# Nanobody substitutions against a STAS/SEC14 domain-containing protein

The target was a STAS/SEC14 domain-containing protein from Gammaproteobacteria.

Target sequence: MTDFIAHGKFSVTPYGEVLLCEIQGAWNKEGSELLIEELKSLVQGFAGKKWARVMDMQSWELSTPDAISLMTDFSAWEDQHGCVLRCYIGLNPIQQQLLEMKYQHSHKPQHFSHTDTALTYAKQFLQRL

Starting nanobody, numbered sequentially along the chain: AVQLQASGGGFVQPGGSLRLSCAASGFTNSVFALGWFRQAPGKEREFVSYIRWSSGSTYYADSVKGRFTISRDNSKNTVYLQMNSLRAEDTATYYCAKFKWLSGYLGEGDADYWGQGTQVTVSS

A model of the two together, with the target as the first chain:
């Protein structure tokens, strides 16, 4: 049994309690685990405050099915730890529909054409709480 | 501006130990990685180790696993490389680097800032 190398490149930029995640390339489960690890670490620092995830998917190529499932499973943890909003940039209408089906028992994903618009929306959303 | 100050190099006998330090300043967010590369004369710069700042997760090149340990001190914005069981082939200039991008592998081209090198010489 050999360990799989994590695939997928990301950055996470905090704007207060809004986490901007920039996603590049092809992803496997091991890559998604690394992103989840970083997000959990940042969320711990929010000390129970509500927060939002903004996903810039414009440079995303694809994810393996188990990588997708891992991120969907992670959303339950996020909801239990103060996540109230998920915003996405760069998904086509078919990808948007599939994402909405995956999140039908959680907060409905919000879709945007531009990262700045999504960040502004998320900041205002958190301010209205 | 981001600045990386590497220190702690020197001369050591084979089997000896050294501890390198990399003090970082000028960055304003907590999601990045810091790491070490090394370059021996006539060779390409090679990955040694990195640490993800927020999670503390560590990664090592195969050639140094079990001998080198990377660690961090958040209060001093400093990363350390503890080098044990040093060998002649560890002789190199060691460079500290900072990465915005995170992945399972971070190469030389993924670094956005580099520190000055510190020389490590392992010789009888």
């Amino acid at each position: 049994m050999t360990d799989f190398i994590a695939h997928g490149k990301f950055s996470v930029t905090p704007y207060g309690e809004v986490l901007l995640c920039e996603i590049q390339g092809a992803w496997n489960k091991e890559g998604s685990e690394l992103l989840i690890e970083e997000l959990k670490s940042l969320v711990q620092g929010f000390a129970g405050k509500k927060w939002a995830r903004v996903m810039d998917m414009q440079s995303w190529e694809l994810s393996t099915p188990d990588a997708i499932s891992l991120m969907t499973d992670f959303s339950a943890w996020e909801d239990q730890h103060g996540c109230v909003l998920r915003c996405y940039i760069g998904l086509n209408p078919i990808q948007q529909q599939l994402l909405e089906m995956k999140y039908q028992h959680s907060h409905k994903p919000q879709h945007f054409s531009h990262t700045d618009t999504a960040l502004t929306y998320a900041k205002q959303f958190l301010q209205r709480l | 501006a981001v600045q990386l100050q590497a220190s702690g190099g020197g001369f050591v006998q084979p089997g000896g130990s050294l501890r390198l330090s990399c003090a970082a300043s000028g960055f304003t967010n907590s999601v990045f990685a810091l790491g070490w590369f090394r370059q021996a004369p006539g060779k390409e710069r090679e990955f040694v180790s990195y640490i993800r700042w927020s999670s503390g997760s560590t990664y090592y090149a195969d050639s140094v696993k079990g001998r080198f340990t990377i660690s961090r001190d958040n209060s001093k914005n400093t990363v350390y490389l503890q080098m044990n069981s040093l060998r002649a082939e560890d002789t190199a200039t060691y460079y500290c680097a900072k990465f915005k991008w995170l992945s399972g592998y971070l190469g030389e081209g993924d670094a956005d800032y580099w520190g000055q090198g510190t020389q490590v010489t392992v010789s009888s």

All structures and binding outcomes here were predicted by computation, and none was measured in an assay.

1. The first trial made K100E and D110F in the starting design, which served as the initial template, or best design so far. In the binder's CDR3, Lys100 had touched target Ser11 and formed a salt bridge with Glu22, while Asp110 had paired with target Lys9. Computed against the template, the pair was strongly negative for binding. No reliable pose emerged. Placing an acid opposite Glu22 while removing the one beside Lys9 probably spoiled the charge match.

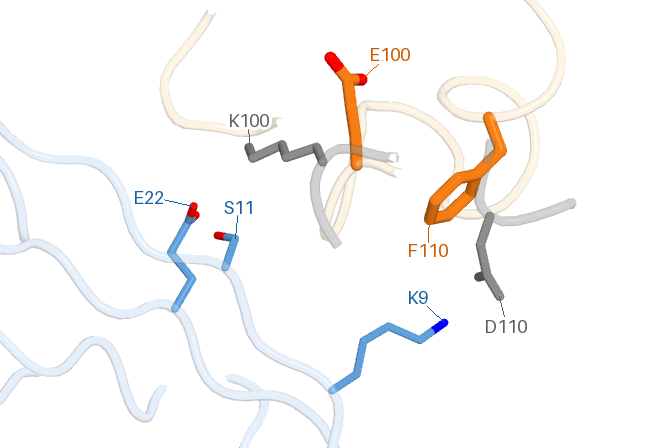
K100E and D110F overlaid on the template's pose, with old side chains gray, new ones orange, and target Lys9, Ser11 and Glu22 blue. These views use one predicted model apiece and draw its polar contacts as dashes; a bond that most other predictions lack is treated as absent in the text.

2. N29Y and V31F put aromatic rings into CDR1, where Asn29 had rested on target Pro14 and Val31 on target Val12, Pro14 and Leu42. In this binder, the substitutions reduced predicted binding. The variant could not be placed with confidence. A nonpolar patch that accommodated valine may have lacked room for a ring, though either change could have been responsible.

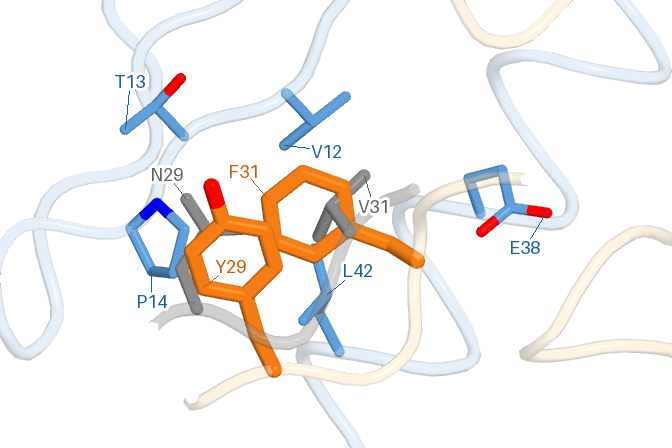
N29Y and V31F with target Val12, Pro14 and Leu42.

3. V31L lengthened the valine on that patch, and W101Q replaced a CDR3 tryptophan that had lain across target Lys9, Phe10, Ser11, Glu22 and Gln24. Given these substitutions, modelled binding dropped sharply. The new contacts were uncertain. Glutamine probably could not cover the target's strands as a broad indole ring had, but its effect was not separated from the leucine's.

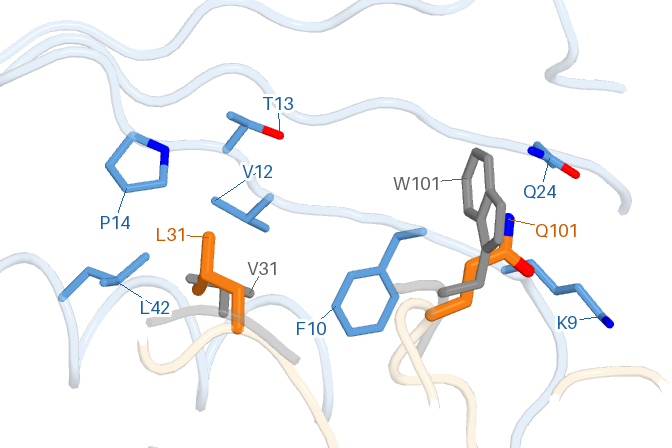
V31L and W101Q with target Lys9, Phe10, Val12, Gln24 and Leu42.

4. S55K was combined with D110Y. Ser55 in CDR2 had touched target Glu37 and hydrogen-bonded to Glu38, and Asp110 had been the partner of target Lys9. The pair was predicted to make the nanobody a far looser binder than the template. No dependable complex was obtained. Since lysine should suit an acidic helix, the lost salt bridge seemed the likelier cause.

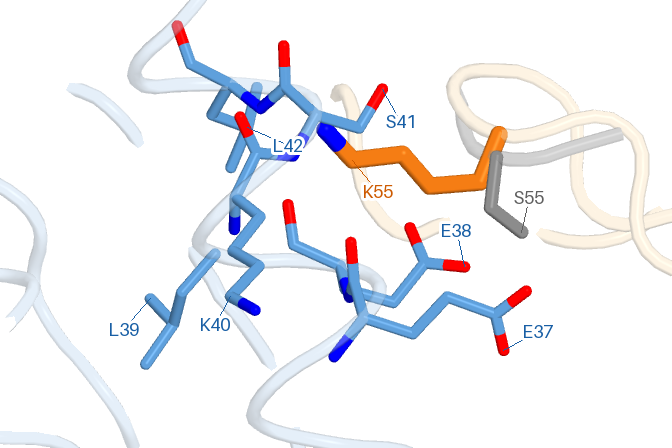
S55K overlaid on the template's pose, near target Glu37, Glu38 and Ser41.

5. V31E and R52Y altered the valine facing target Val12, Pro14 and Leu42 and a CDR2 arginine that had leaned on target Leu34 and Glu38. With this variant, binding was expected to decrease greatly relative to the template. Its pose was unresolved. Burying a carboxylate against nonpolar side chains costs it its water, a plausible penalty here, although the tyrosine may also have fitted poorly.

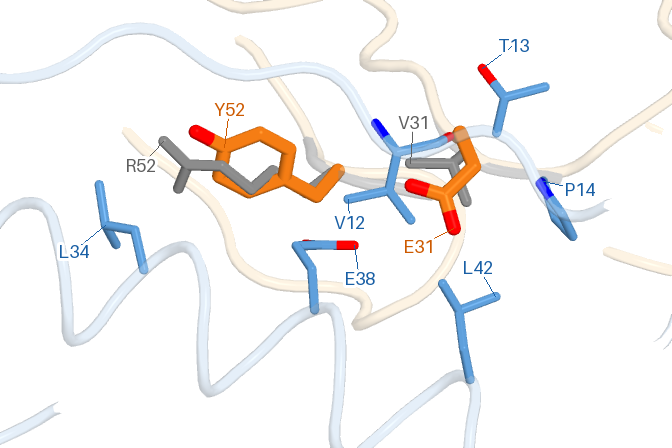
V31E and R52Y overlaid on the template's pose, with target Val12, Leu34, Glu38 and Leu42.

6. G104A added a methyl group to a CDR3 glycine that had only grazed target Ala6 and Leu34. The computed comparison with the template was negative for binding. There was no trustworthy structure to inspect, and such light contacts did not explain the loss. The loop may have needed a close approach or backbone angles that glycine alone readily allows.

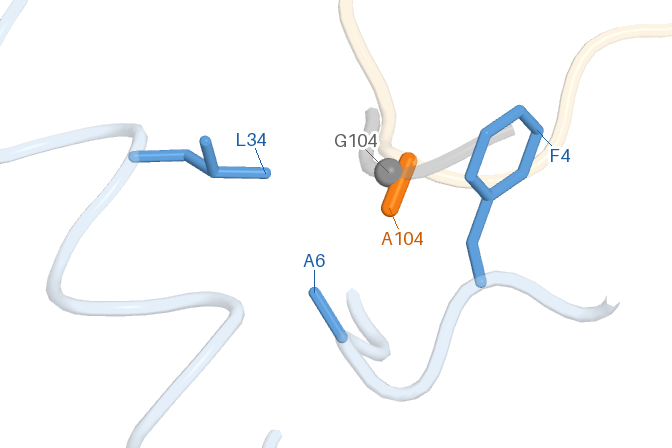
G104A with target Phe4, Ala6 and Leu34.

7. S55T changed the serine beside target Glu37 and Glu38, and L102K a CDR3 leucine that had contacted target Phe10 and Glu38, with a main-chain hydrogen bond to Phe10. Together they greatly reduced predicted binding. The binder's position was left in doubt. Threonine kept a hydroxyl, so the more probable cause was a charge placed where leucine had met an aromatic ring.

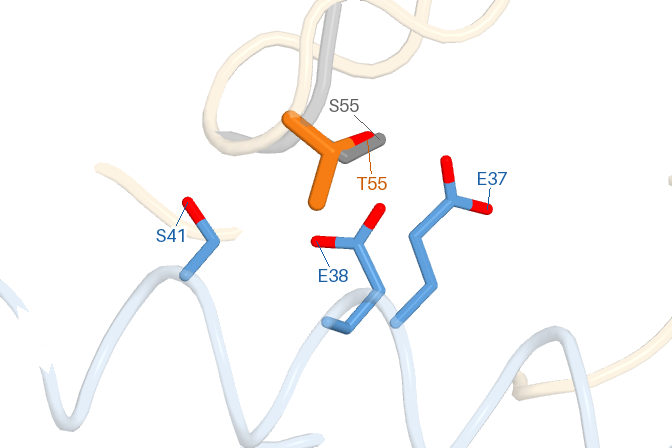
S55T overlaid on the template's pose, beside target Glu37, Glu38 and Ser41.

8. N29T replaced the CDR1 asparagine that had rested on target Pro14. Modelled binding stayed about level, and the starting design remained the template. Thr29 only brushed target Val12 and Pro14, and binder Ser54 lost its hydrogen bond to target Glu38. Apparently neither that bond nor the asparagine's packing had contributed much.

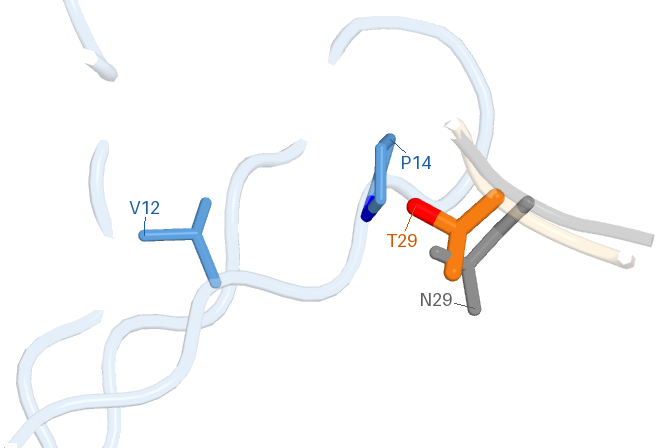
N29T with target Val12 and Pro14.

9. R52G and Y59F both fell in CDR2, where Arg52 had lain against target Leu34 and Glu38 and Tyr59 had scarcely reached Leu34. The pair was predicted to make a tighter binder, and the variant became the template. Gly52 hardly met Glu38, while Phe59 settled onto Leu34. New hydrogen bonds joined the backbones of binder Val31 and target Val12, binder Ser54 to target Ser41, and the backbone of binder Ser55 to Glu38. Ser54 lost its bond to Glu38, and binder Lys100 its packing on target Ser11 and salt bridge with Glu22. Removing the long arginine may have let the loops sit closer, and phenylalanine may have suited the leucine, but neither effect was isolated.

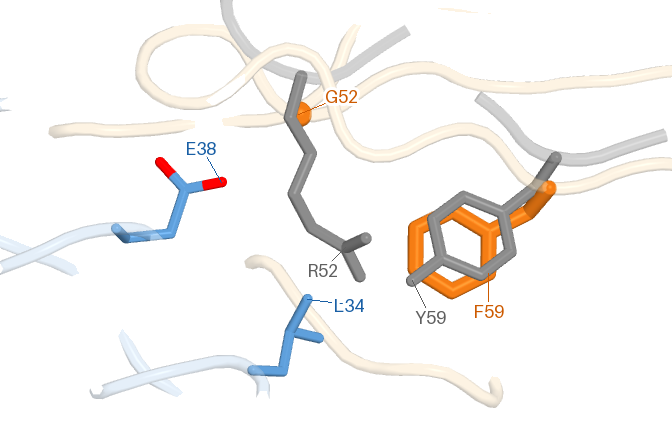
R52G and Y59F with target Leu34 and Glu38.

10. N29Y and W101H were made in the new template, where Asn29 had skimmed target Val12, Thr13 and Pro14, and Trp101 had covered target Lys9, Phe10, Ser11 and Gln24. Binding was expected to decrease steeply. No convincing pose was found. Histidine, though aromatic, was probably too small and polar to stand in for tryptophan. However, Tyr29 had also been present in the second trial and may have shared the blame.

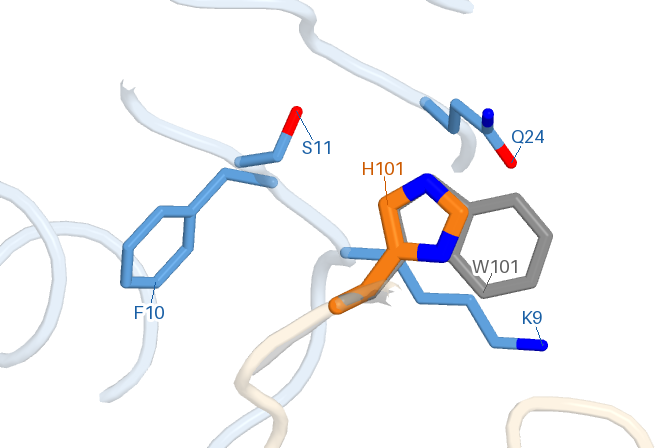
W101H with target Lys9, Phe10, Ser11 and Gln24.

11. S103L replaced a CDR3 serine that had hydrogen-bonded to the backbone of target Ala6 and Gly8 and touched Lys9. Computed against the template, it was strongly negative for binding. The variant had no well-defined placement. Leucine lacks the hydroxyl for those bonds, and its bulk probably crowded the target loop as well.

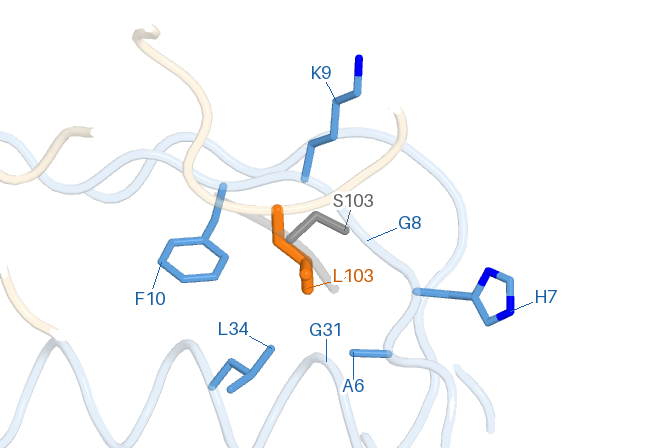
S103L with target Ala6, His7, Gly8 and Lys9.

12. S55R replaced the CDR2 serine that had held target Glu38 through side-chain and backbone hydrogen bonds. In this binder, it greatly boosted predicted binding and was carried forward. Arg55 lay along target Glu37, Glu38 and Ser41, and binder Leu106 and Asp110 gained packing against target Lys9, although binder Ser54 lost its bonds to Ser41. A long, positive side chain plausibly complemented the acidic helix, even though it formed no salt bridge in the model.

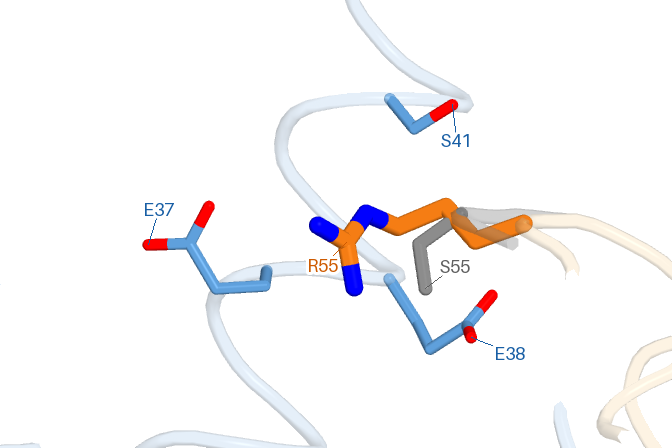
S55R with target Glu37, Glu38 and Ser41.

13. V31S was paired with K100R. Binder Val31 had contacted target Val12 and Glu38, with a main-chain hydrogen bond to Val12, whereas Lys100 had only just reached target Ser11 and Glu22. Given both substitutions, modelled binding dropped sharply. No contacts could be reliably assigned. Serine could still offer the backbone bond, but it may have lacked the nonpolar bulk that held CDR1 in place.

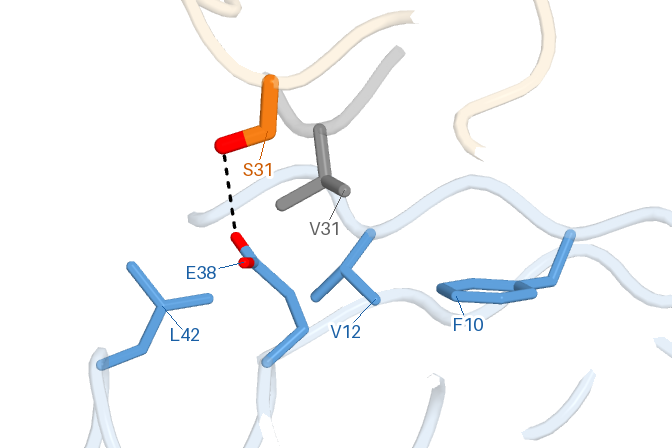
V31S with target Phe10, Val12, Glu38 and Leu42.

14. K100R alone changed the same lysine at the fringe of target Ser11 and Glu22. The nanobody was predicted to be neither tighter nor looser, and the template kept its lysine. Arg100 made only glancing contact with Ser11. Tolerance of this charge-preserving exchange pointed to V31S as the main cause of the preceding loss.

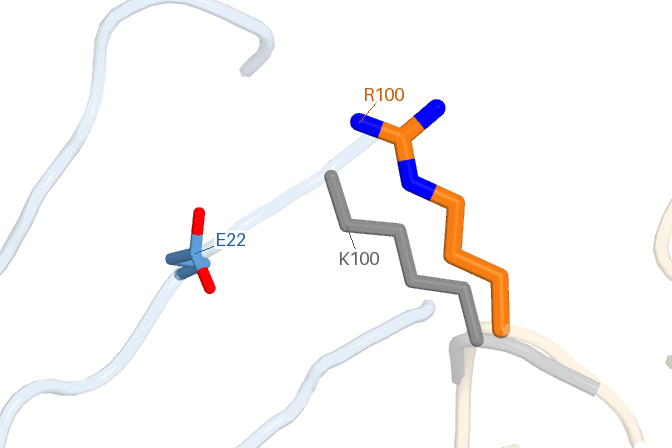
K100R with target Glu22.

15. R55T and S57R moved the arginine along CDR2. Arg55 had spanned target Glu37, Glu38 and Ser41, while Ser57 had hardly engaged target Leu34 and Glu38. With this variant, binding was expected to increase, and both substitutions entered the template. Thr55 touched and hydrogen-bonded to Glu38, while Arg57 lay on Leu34 and formed a salt bridge with Glu37. Binder Val31 also gained contact with target Phe10. The pair probably helped by giving each glutamate its own partner.

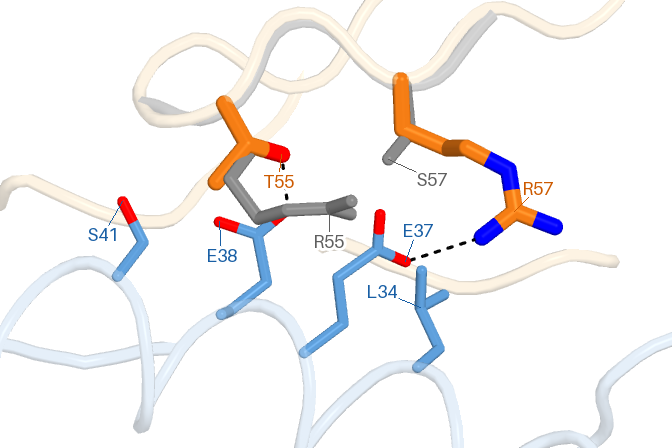
R55T and S57R with target Leu34, Glu37, Glu38 and Ser41.

16. N29D and Y105F altered the CDR1 asparagine that had lightly met target Ser11, Val12 and Thr13 and a CDR3 tyrosine that had rested on target Ile5 and His7. The computed outcome was negative for binding, so the template stood. Asp29 remained marginal near Val12 and Thr13, and Phe105 kept the tyrosine's partners. The contacts therefore did not explain the loss, which could have come from the added charge or the missing hydroxyl.

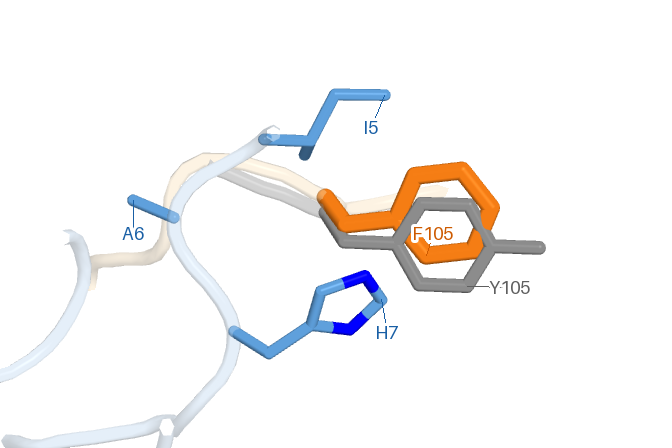
Y105F with target Ile5, Ala6 and His7.

The best design came from trial 15. It carried R52G, S55T, S57R and Y59F, and was predicted, with a confidently modelled interface, to bind far better than the start.

Final sequence: AVQLQASGGGFVQPGGSLRLSCAASGFTNSVFALGWFRQAPGKEREFVSYIGWSTGRTFYADSVKGRFTISRDNSKNTVYLQMNSLRAEDTATYYCAKFKWLSGYLGEGDADYWGQGTQVTVSS

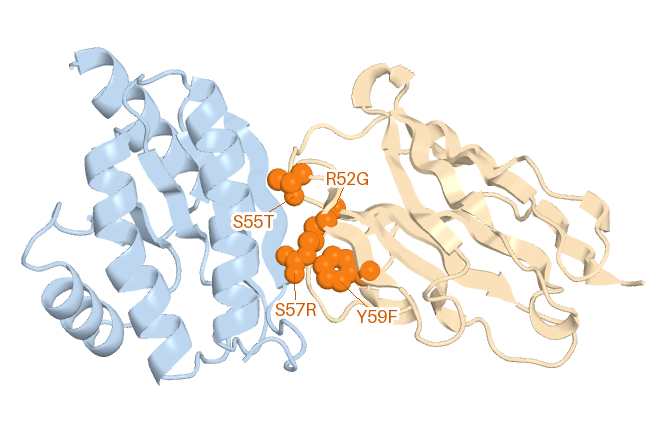
The whole final complex, with the target pale blue, the binder pale orange and side chains that differ from the start as orange spheres.

The predictions favored a binder whose CDR3 fitted closely against the target's N-terminal loop and strands. That meant a broad aromatic ring at 101, a nonpolar side chain at 102 against target Phe10, a small hydroxyl-bearing residue at 103 and glycine at 104, whose backbone bonded to target Ala6 in the final model. Of these, only the last two were tested singly. Binder Tyr105 covered target Ile5 and His7, while a positive residue at 100 and an acid at 110 matched target Glu22 and Lys9, respectively.

In CDR1, the predictions favored compact, nonpolar valine at 31, beside the backbone bonds from binder Ser30 and Val31 to target Val12. Position 29 accepted asparagine or threonine. Against the target's helix, the preferred CDR2 combined glycine at 52, threonine at 55 for Glu38, arginine at 57 for Glu37 and phenylalanine at 59 for Leu34.

The predictions argued most directly against added bulk at binder positions 103 and 104. On the evidence of paired substitutions, they also disfavored a larger or polar residue at 31, a smaller one at 101, a charge at 102, an acid at 100 and removal of the acid at 110.